Mutations in an antibody Fv designed against the copper chaperone CopZ

The target was the copper chaperone CopZ from Mucilaginibacter, possibly a single domain of it.

Target sequence: MNTQVEIFKTDVVQECEAATLIRLLSQHLPHCRINFDLEDCDRILRIESAQQAINLPQVIHIMNRQGYACTLLT

Starting Fv, with the heavy chain (HC) and light chain (LC) each numbered sequentially: VH: EVQLQQSGTVLARPGASVKMSCEASGYTDTNYWFHWLKKRPGQGLEWIGTIYLRNGATSYNQRFKGKAKLTAVTSTSTAYMELSSLTNEDSAVYYCTRGGPEVPDGIIFAYWGQGTTLTVSS VL: DIQMTQTTSSLSASLGDRVTISCRASQDVKGDVTWYQQKPDGTVKLLIYYADKLESGVPSRFSGSGSGTDYSLTISNLEQEDVANYFCQQTLSLPLTFGGGTKLEIK

Backbone model:
């Protein structure tokens, strides 16, 4: 069992925005744990998956579709 | 301006392998996904897969797993695709693509290479 | 996989015409549709993304519309340089999939 963790730089500013994005991302990534670290200067999006590979280009597309920058750091 | 330069036409025999390249020039950084597409006459484009230039992370269309292998060399901003166990079905034009600055790196292709033609014949 | 269908494979029109090219998805793609232009010399340009957003540098006579499964690219005041193959792409999910294209000719 291999856990995959992916880290993204974002421009998300507010916790309410992060909460909305977590809900949306969870709809597309139902078996992933998703959280933000907005205290980090990169305003980190963290996605963890226990079994399935994380669809990285899709994560970035979802974030951009909502108007946010998203760059893979991992 | 970013330009994607692909390697030249390839003639190959069935069963062989070929490796083609896509080099980005102009202003670029390494935080971009390069995509490979297949175009056969009378058919729409098929997405083969993508590779992240900075760290080599990949995502493949399941239909091309085992057929295509994507690699990249960060220092030269070059993505590579190797096609193995060639058959006549692999004869096609292959494109590399990349996103642009207004729409972040991903799956919307602002920059396109000129294409590499592969012909597989006995 | 999500199939993208362009039932019209070729289309002839006159200079100055308004033409509409259609693209249908096999399921709701939530506006995640991109349109490309491939000129006869092989050059490909991005025209429209997110169904209706015009890419920088693309003439305003190009526009996109649609929702759900039905999407359209409209070209107003058709010009000779618009002779090309136009194809759609869904970007909702991997694998990315494309329409078969619609070739536009000037008669």
């Amino acid at each position: 069992m291999n856990t995959q963790v992916e880290i993204f730089k974002t421009d998300v500013v507010q916790e309410c925005e992060a909460a909305t994005l977590i809900r949306l991302l969870s709809q597309h990534l139902p078996h992933c744990r998703i959280n933000f670290d907005l205290e980090d200067c990169d305003r980190i999006l963290r996605i963890e998956s226990a079994q399935q590979a994380i669809n990285l280009p899709q994560v970035i597309h979802i974030m951009n579709r909502q108007g946010y920058a998203c760059t893979l750091l991992t | 301006e970013v330009q994607l330069q692909q390697s030249g036409t390839v003639l190959a025999r069935p069963g062989a392998s070929v490796k083609m390249s896509c080099e980005a020039s102009g202003y670029t950084d390494t935080n971009y996904w390069f995509h490979w597409l297949k175009k056969r006459p009378g058919q729409g484009l098929e997405w083969i897969g993508t590779i992240y230039l900075r760290n080599g992370a990949t995502s493949y269309n399941q239909r091309f797993k085992g057929k295509a292998k994507l690699t990249a060399v960060t220092s030269t901003s070059t993505a590579y695709m190797e096609l193995s166990s060639l058959t006549n079905e692999d004869s096609a034009v292959y494109y590399c693509t990349r996103g642009g600055p207004e729409v972040p790196d991903g799956i919307i292709f602002a920059y396109w290479g000129q294409g590499t033609t592969l012909t597989v014949s006995s | 996989d999500i199939q993208m269908t362009q039932t019209t494979s070729s289309l002839s029109a006159s200079l100055g015409d308004r033409v509409t090219i259609s693209c249908r998805a096999s399921q709701d793609v939530k506006g995640d549709v991109t349109w490309y232009q491939q000129k006869p010399d092989g050059t490909v340009k991005l025209l429209i993304y997110y169904a209706d957003k015009l890419e920088s540098g693309v003439p305003s006579r190009f526009s996109g519309s649609g929702s759900g499964t039905d999407y359209s690219l409209t070209i107003s005041n058709l010009e000779q340089e618009d002779v090309a193959n136009y194809f759609c792409q869904q970007t909702l999910s991997l694998p990315l999939t494309f329409g078969g294209g619609t070739k536009l000719e000037i008669k």

Every structure and every effect on binding described here is a computational prediction, not a measurement.

Round 1 made the mutation LC L92V in CDR-L3, and predicted affinity was essentially unchanged. Leucine had only grazed target H28 and Q58, and the shorter valine did the same, so trimming this side chain apparently gave up little. The starting design remained the baseline.

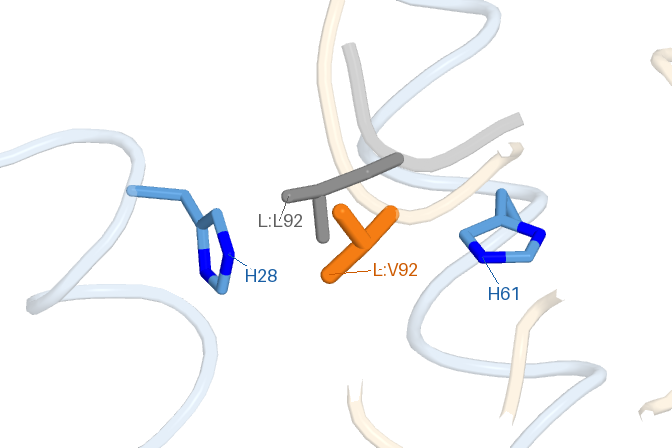
LC L92V near target H28 and H61, with the old side chain in gray, the new one in orange and target residues in blue. In every panel, a dashed line is a polar contact in that particular model; the discussion ignores those that don't recur across predictions.

Round 2 tested LC L94F, also in CDR-L3. Predicted affinity was higher. Leucine had rested against target N55 alone, whereas phenylalanine kept that contact and reached P57 and Q58 in the adjoining helix. Aromatic rings sit well against proline, and the broader contact probably explained the gain. This variant became the baseline.

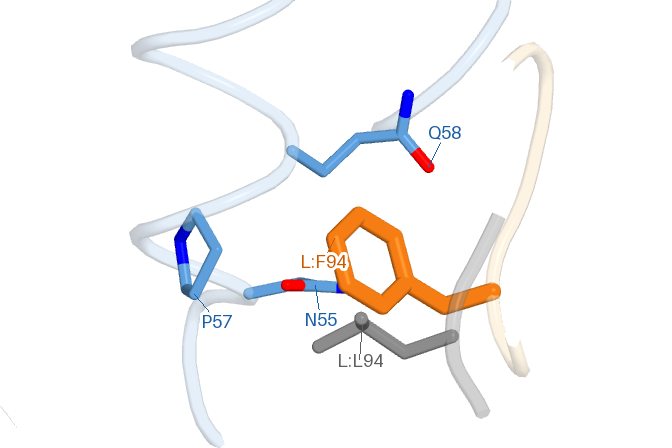
LC L94F with target N55, P57 and Q58.

In round 3, LC Y50H in CDR-L2 left predicted affinity far lower. Both rings lay against target R65, so the contacts alone did not explain the drop. Tyrosine's electron-rich ring is generally a better partner for arginine than the smaller, more polar histidine, which may have mattered here. The baseline kept its tyrosine.

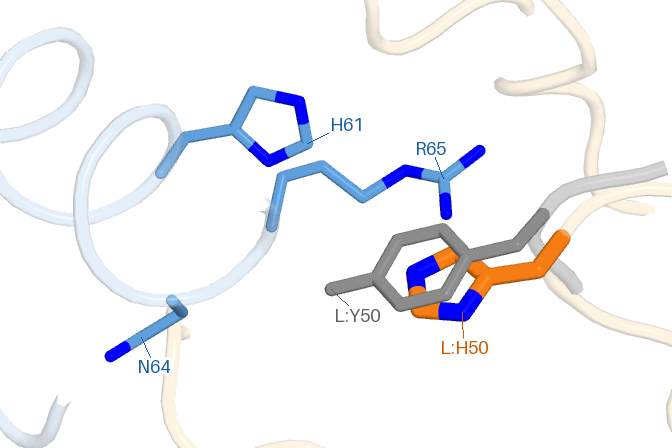
LC Y50H with target H61, N64 and R65.

Round 4 combined HC D105E and HC I107S in CDR-H3 with LC L92I. Predicted affinity was much lower, and the variant could not be placed reliably on the target. In the baseline, HC D105 lay against target H61 and N64, HC I107 against H61, and the backbone of LC L92 hydrogen-bonded to target Q58. Lengthening the acid or replacing the hydrophobic isoleucine with a small polar residue could have disturbed the fit around H61, but the effects could not be separated. None was kept.

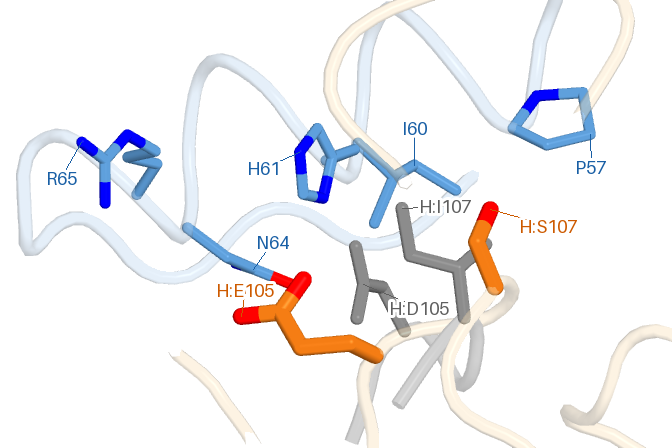
HC D105E and HC I107S with target P57, I60, H61, N64 and R65.

Round 5 introduced HC D105F alone, for a far lower predicted affinity. Where aspartate had fitted against target H61 and N64, phenylalanine only brushed I60 and N64. The hydrogen bond from LC D32 to target H61 also disappeared, suggesting that the bulky ring unsettled the neighboring contacts. The baseline stood.

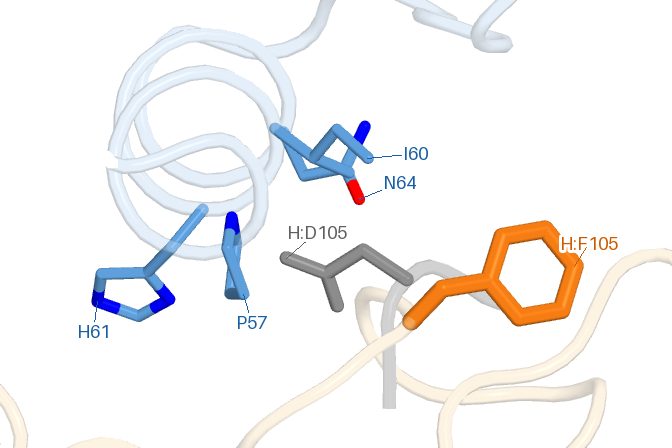
HC D105F with target P57, I60, H61 and N64.

Round 6 brought together HC N55D in CDR-H2, LC Y50S and LC S93N in CDR-L3. The result was much lower predicted affinity, with no dependable binding pose, and the set was dropped. HC N55 had made only marginal contact with target L72 and T74, as had LC S93 with target Q58. Given round 3, removing the LC Y50 ring from target R65 was the likeliest cause, though it was not isolated.

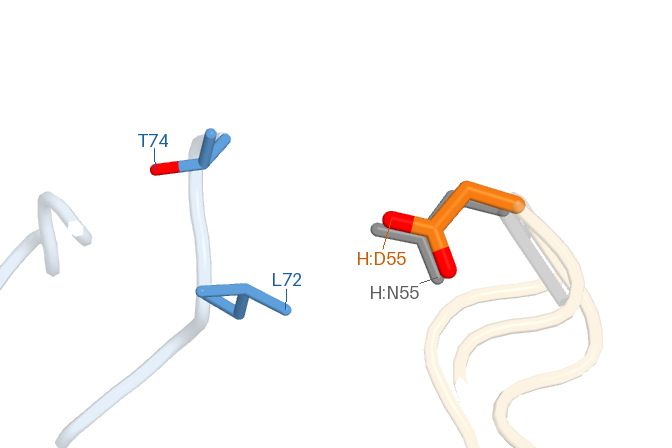
HC N55D near target L72 and T74, with the variant laid onto the baseline's pose.

With HC G100M in CDR-H3, HC I107L and LC F94L in round 7, predicted affinity was far lower and the pose was uncertain. LC F94L undid the gain of round 2, and HC I107L reshaped a side chain lying against target H61. HC G100 had no consistent target contact, but replacing a glycine can restrict a loop's shape, so an indirect effect was possible. The baseline did not change.

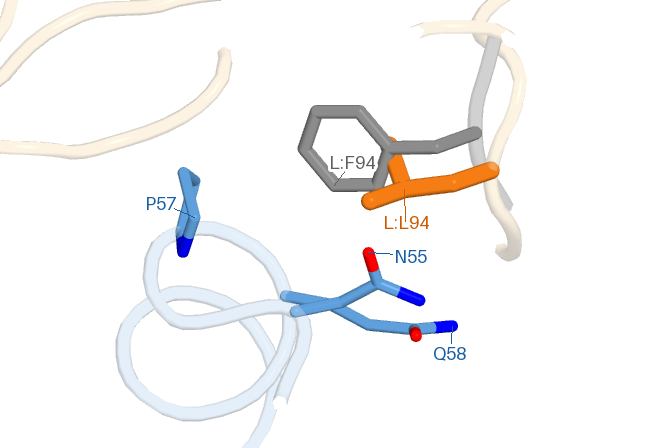
LC F94L with target N55, P57 and Q58.

Round 8 paired LC G31E and LC D32L in CDR-L1 with LC F94Y. Predicted affinity came out far lower, and no trustworthy pose emerged. LC D32 had supplied a hydrogen bond to target H61 and a salt bridge to R65, neither of which a leucine side chain can form. That was a plausible cause, although the acid replacing LC G31 at the fringe of R65, or the hydroxyl added to the LC 94 ring, may have contributed. All were discarded.

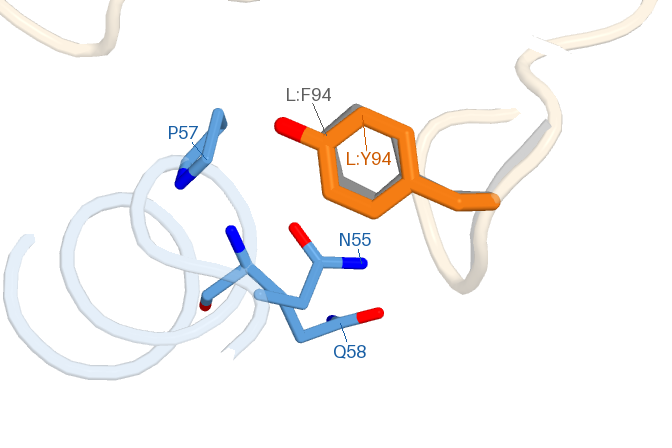
LC F94Y near target N55, P57 and Q58, with the variant laid onto the baseline's pose.

Round 9 tried HC T50R in CDR-H2, LC Y50R and LC F94L, giving much lower predicted affinity and no settled pose. HC T50 had been in slight contact with target P57, where a long, charged side chain might not fit. LC Y50R put a positive charge where a ring had met the positive target R65, and LC F94L removed the ring that reached P57 and Q58. Any of these could have hurt, and the baseline was retained.

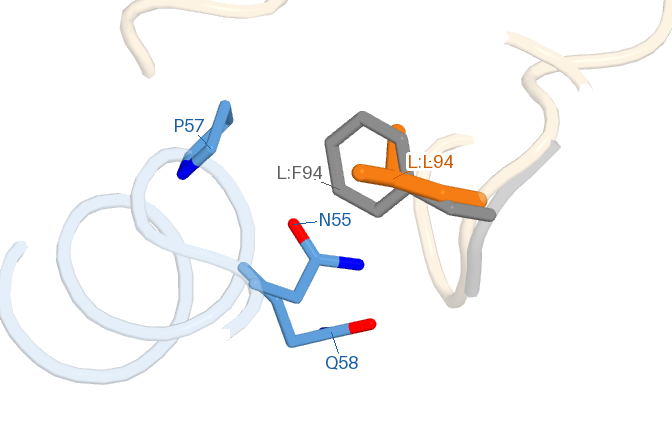
LC F94L near target N55, P57 and Q58, with the variant laid onto the baseline's pose.

The mutations in round 10 were LC D32E, LC Y50W and LC F94T, and predicted affinity was far lower. Glutamate preserved the bonds to target H61 and R65 and added packing against both, while tryptophan still lay against R65. Threonine gained a hydrogen bond to target N55 but lost P57 and Q58, although HC T50 now pressed on P57. Losing the phenylalanine probably cost something, but the contacts did not account for so large a drop. The variant was set aside.

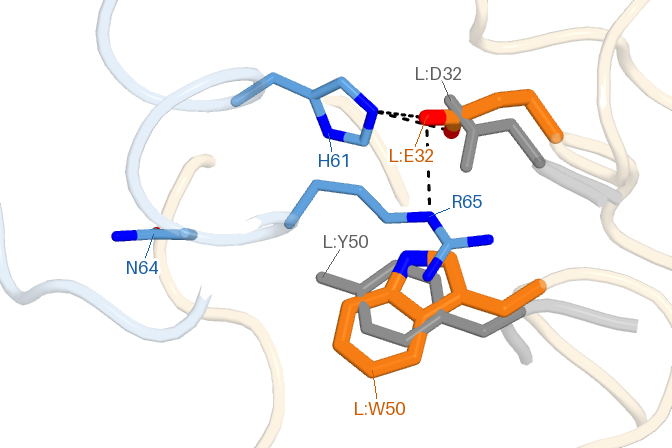
LC D32E and LC Y50W with target H61, N64 and R65.

Round 11 combined HC I107L, LC L92Y and LC S93N. Predicted affinity was higher. Leucine maintained the contact with target H61. Tyrosine at LC 92 settled against target H28, while the earlier backbone hydrogen bond from that position to Q58 was lost. Asparagine at LC 93 hydrogen-bonded to Q58, which serine had only skimmed. Ring against ring and amide against amide are both sensible pairings, but no single mutation could be credited. All three entered the baseline.

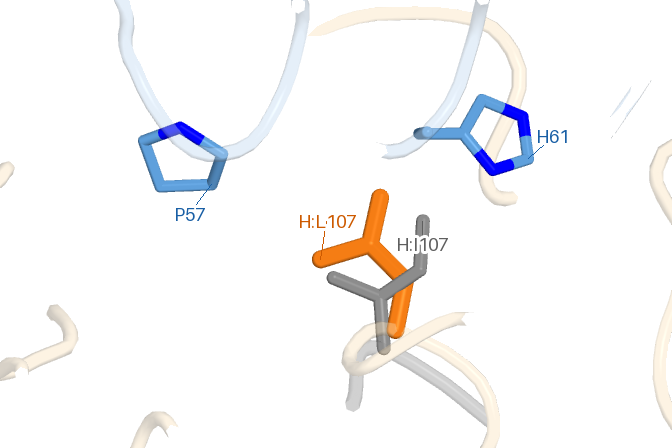
HC I107L with target P57 and H61.

Round 12 tested HC Y52L in CDR-H2 with HC V103R and HC D105G in CDR-H3, and predicted affinity stayed about level. Leucine kept only a trace of tyrosine's contact with target L72, and arginine just reached N64, where valine had made no lasting contact. Glycine merely grazed target I60, giving up aspartate's packing against H61 and N64 and the hydrogen bond it made to H61 in this baseline. Unless the effects offset one another, neither the tyrosine nor the aspartate was essential, and the trouble in round 5 was more likely added bulk than lost charge. The baseline was left as it was.

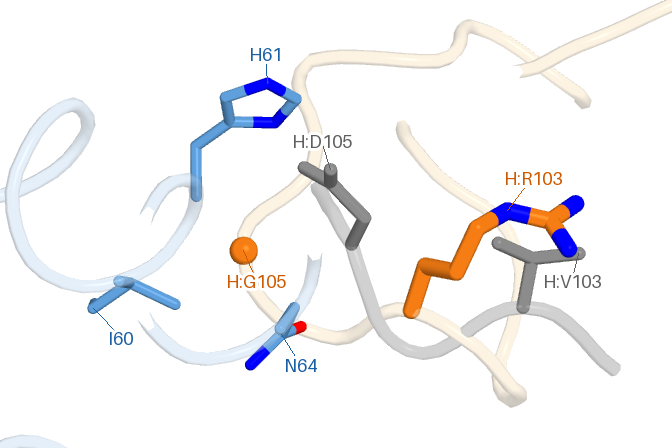
HC D105G and HC V103R with target I60, H61 and N64.

In round 13, HC E102D in CDR-H3 made no appreciable difference to predicted affinity. Neither acid engaged the target consistently, and the charge was conserved, so there was probably little to gain or lose. It was not adopted.

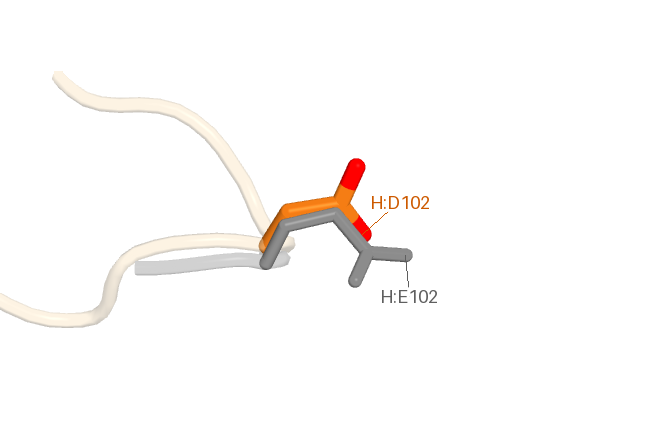
HC E102D, with no target residue close enough to be drawn.

Round 14 made HC W33M in CDR-H1, and predicted affinity was lower. Tryptophan had covered a hydrophobic patch formed by target L56, P57 and I60, while methionine retained P57 and I60 but missed L56. Target Q58 also traded its hydrogen bond with LC N93 for one with the LC Y92 backbone. The broad, rigid ring seemed to suit the patch better than a thin, flexible chain, and it stayed in the baseline.

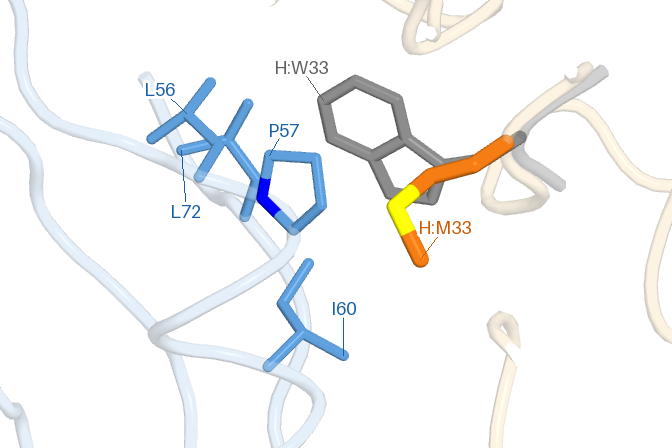
HC W33M with target L56, P57, I60 and L72.

Round 15 joined HC G106A in CDR-H3, LC Y50A and LC T91K in CDR-L3. Much lower predicted affinity followed, with no reliable pose. HC G106 had lightly touched target N64, LC Y50 had lain against R65, and the LC T91 backbone had hydrogen-bonded to H61. Loss of the tyrosine was again suspect, but a methyl group added to CDR-H3 or a long, positive side chain near H61 could also have interfered. None was carried forward.

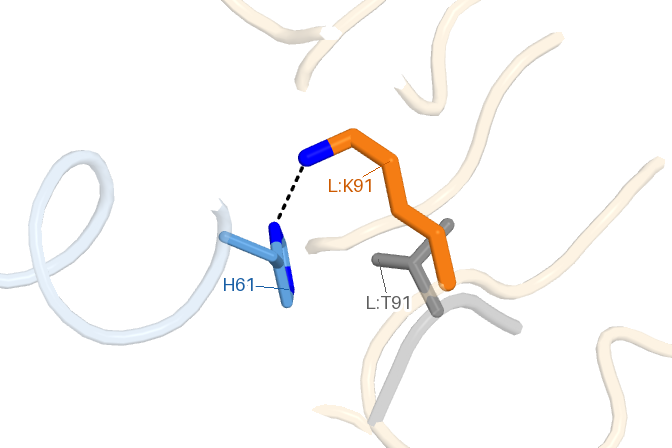
LC T91K with target H61.

The best design was therefore the round 11 baseline, carrying HC I107L, LC L92Y, LC S93N and LC L94F. Its predicted affinity was far higher than that of the starting design, and its interface was modelled with moderate confidence.

Final sequence: VH: EVQLQQSGTVLARPGASVKMSCEASGYTDTNYWFHWLKKRPGQGLEWIGTIYLRNGATSYNQRFKGKAKLTAVTSTSTAYMELSSLTNEDSAVYYCTRGGPEVPDGLIFAYWGQGTTLTVSS VL: DIQMTQTTSSLSASLGDRVTISCRASQDVKGDVTWYQQKPDGTVKLLIYYADKLESGVPSRFSGSGSGTDYSLTISNLEQEDVANYFCQQTYNFPLTFGGGTKLEIK

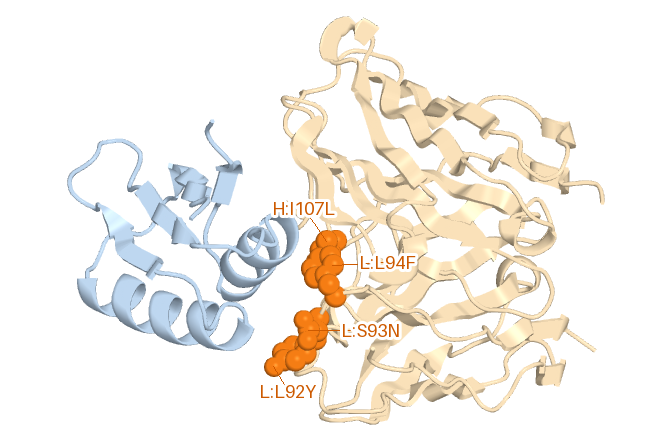
The whole final complex, with the target in pale blue, the binder in pale orange and side chains that differ from the start as orange spheres.

The predictions favored a binder that covered the target's helical surface from L56 to R65 with aromatic rings and a few polar anchors. The clearest preferences, each supported by a single mutation, were tryptophan at HC 33 over target L56, P57 and I60, phenylalanine at LC 94 over target N55, P57 and Q58, and tyrosine at LC 50 against target R65. The best design also had an acid at LC 32 bridging target H61 and R65, a hydrophobic side chain at HC 107 against H61, and backbone hydrogen bonds from LC K30 to R65 and LC T91 to H61. Tyrosine at LC 92 facing target H28 and asparagine at LC 93 facing Q58 were favored as a set with leucine at HC 107.

The predictions argued against bulk at HC 105, smaller side chains at HC 33 or LC 94, and replacing LC Y50, since every variant that lacked it fared far worse. Removing the acid at LC 32 also looked risky, though it was never tested alone. HC 102 and, less certainly, HC 52 and HC 103 appeared to leave more room for change.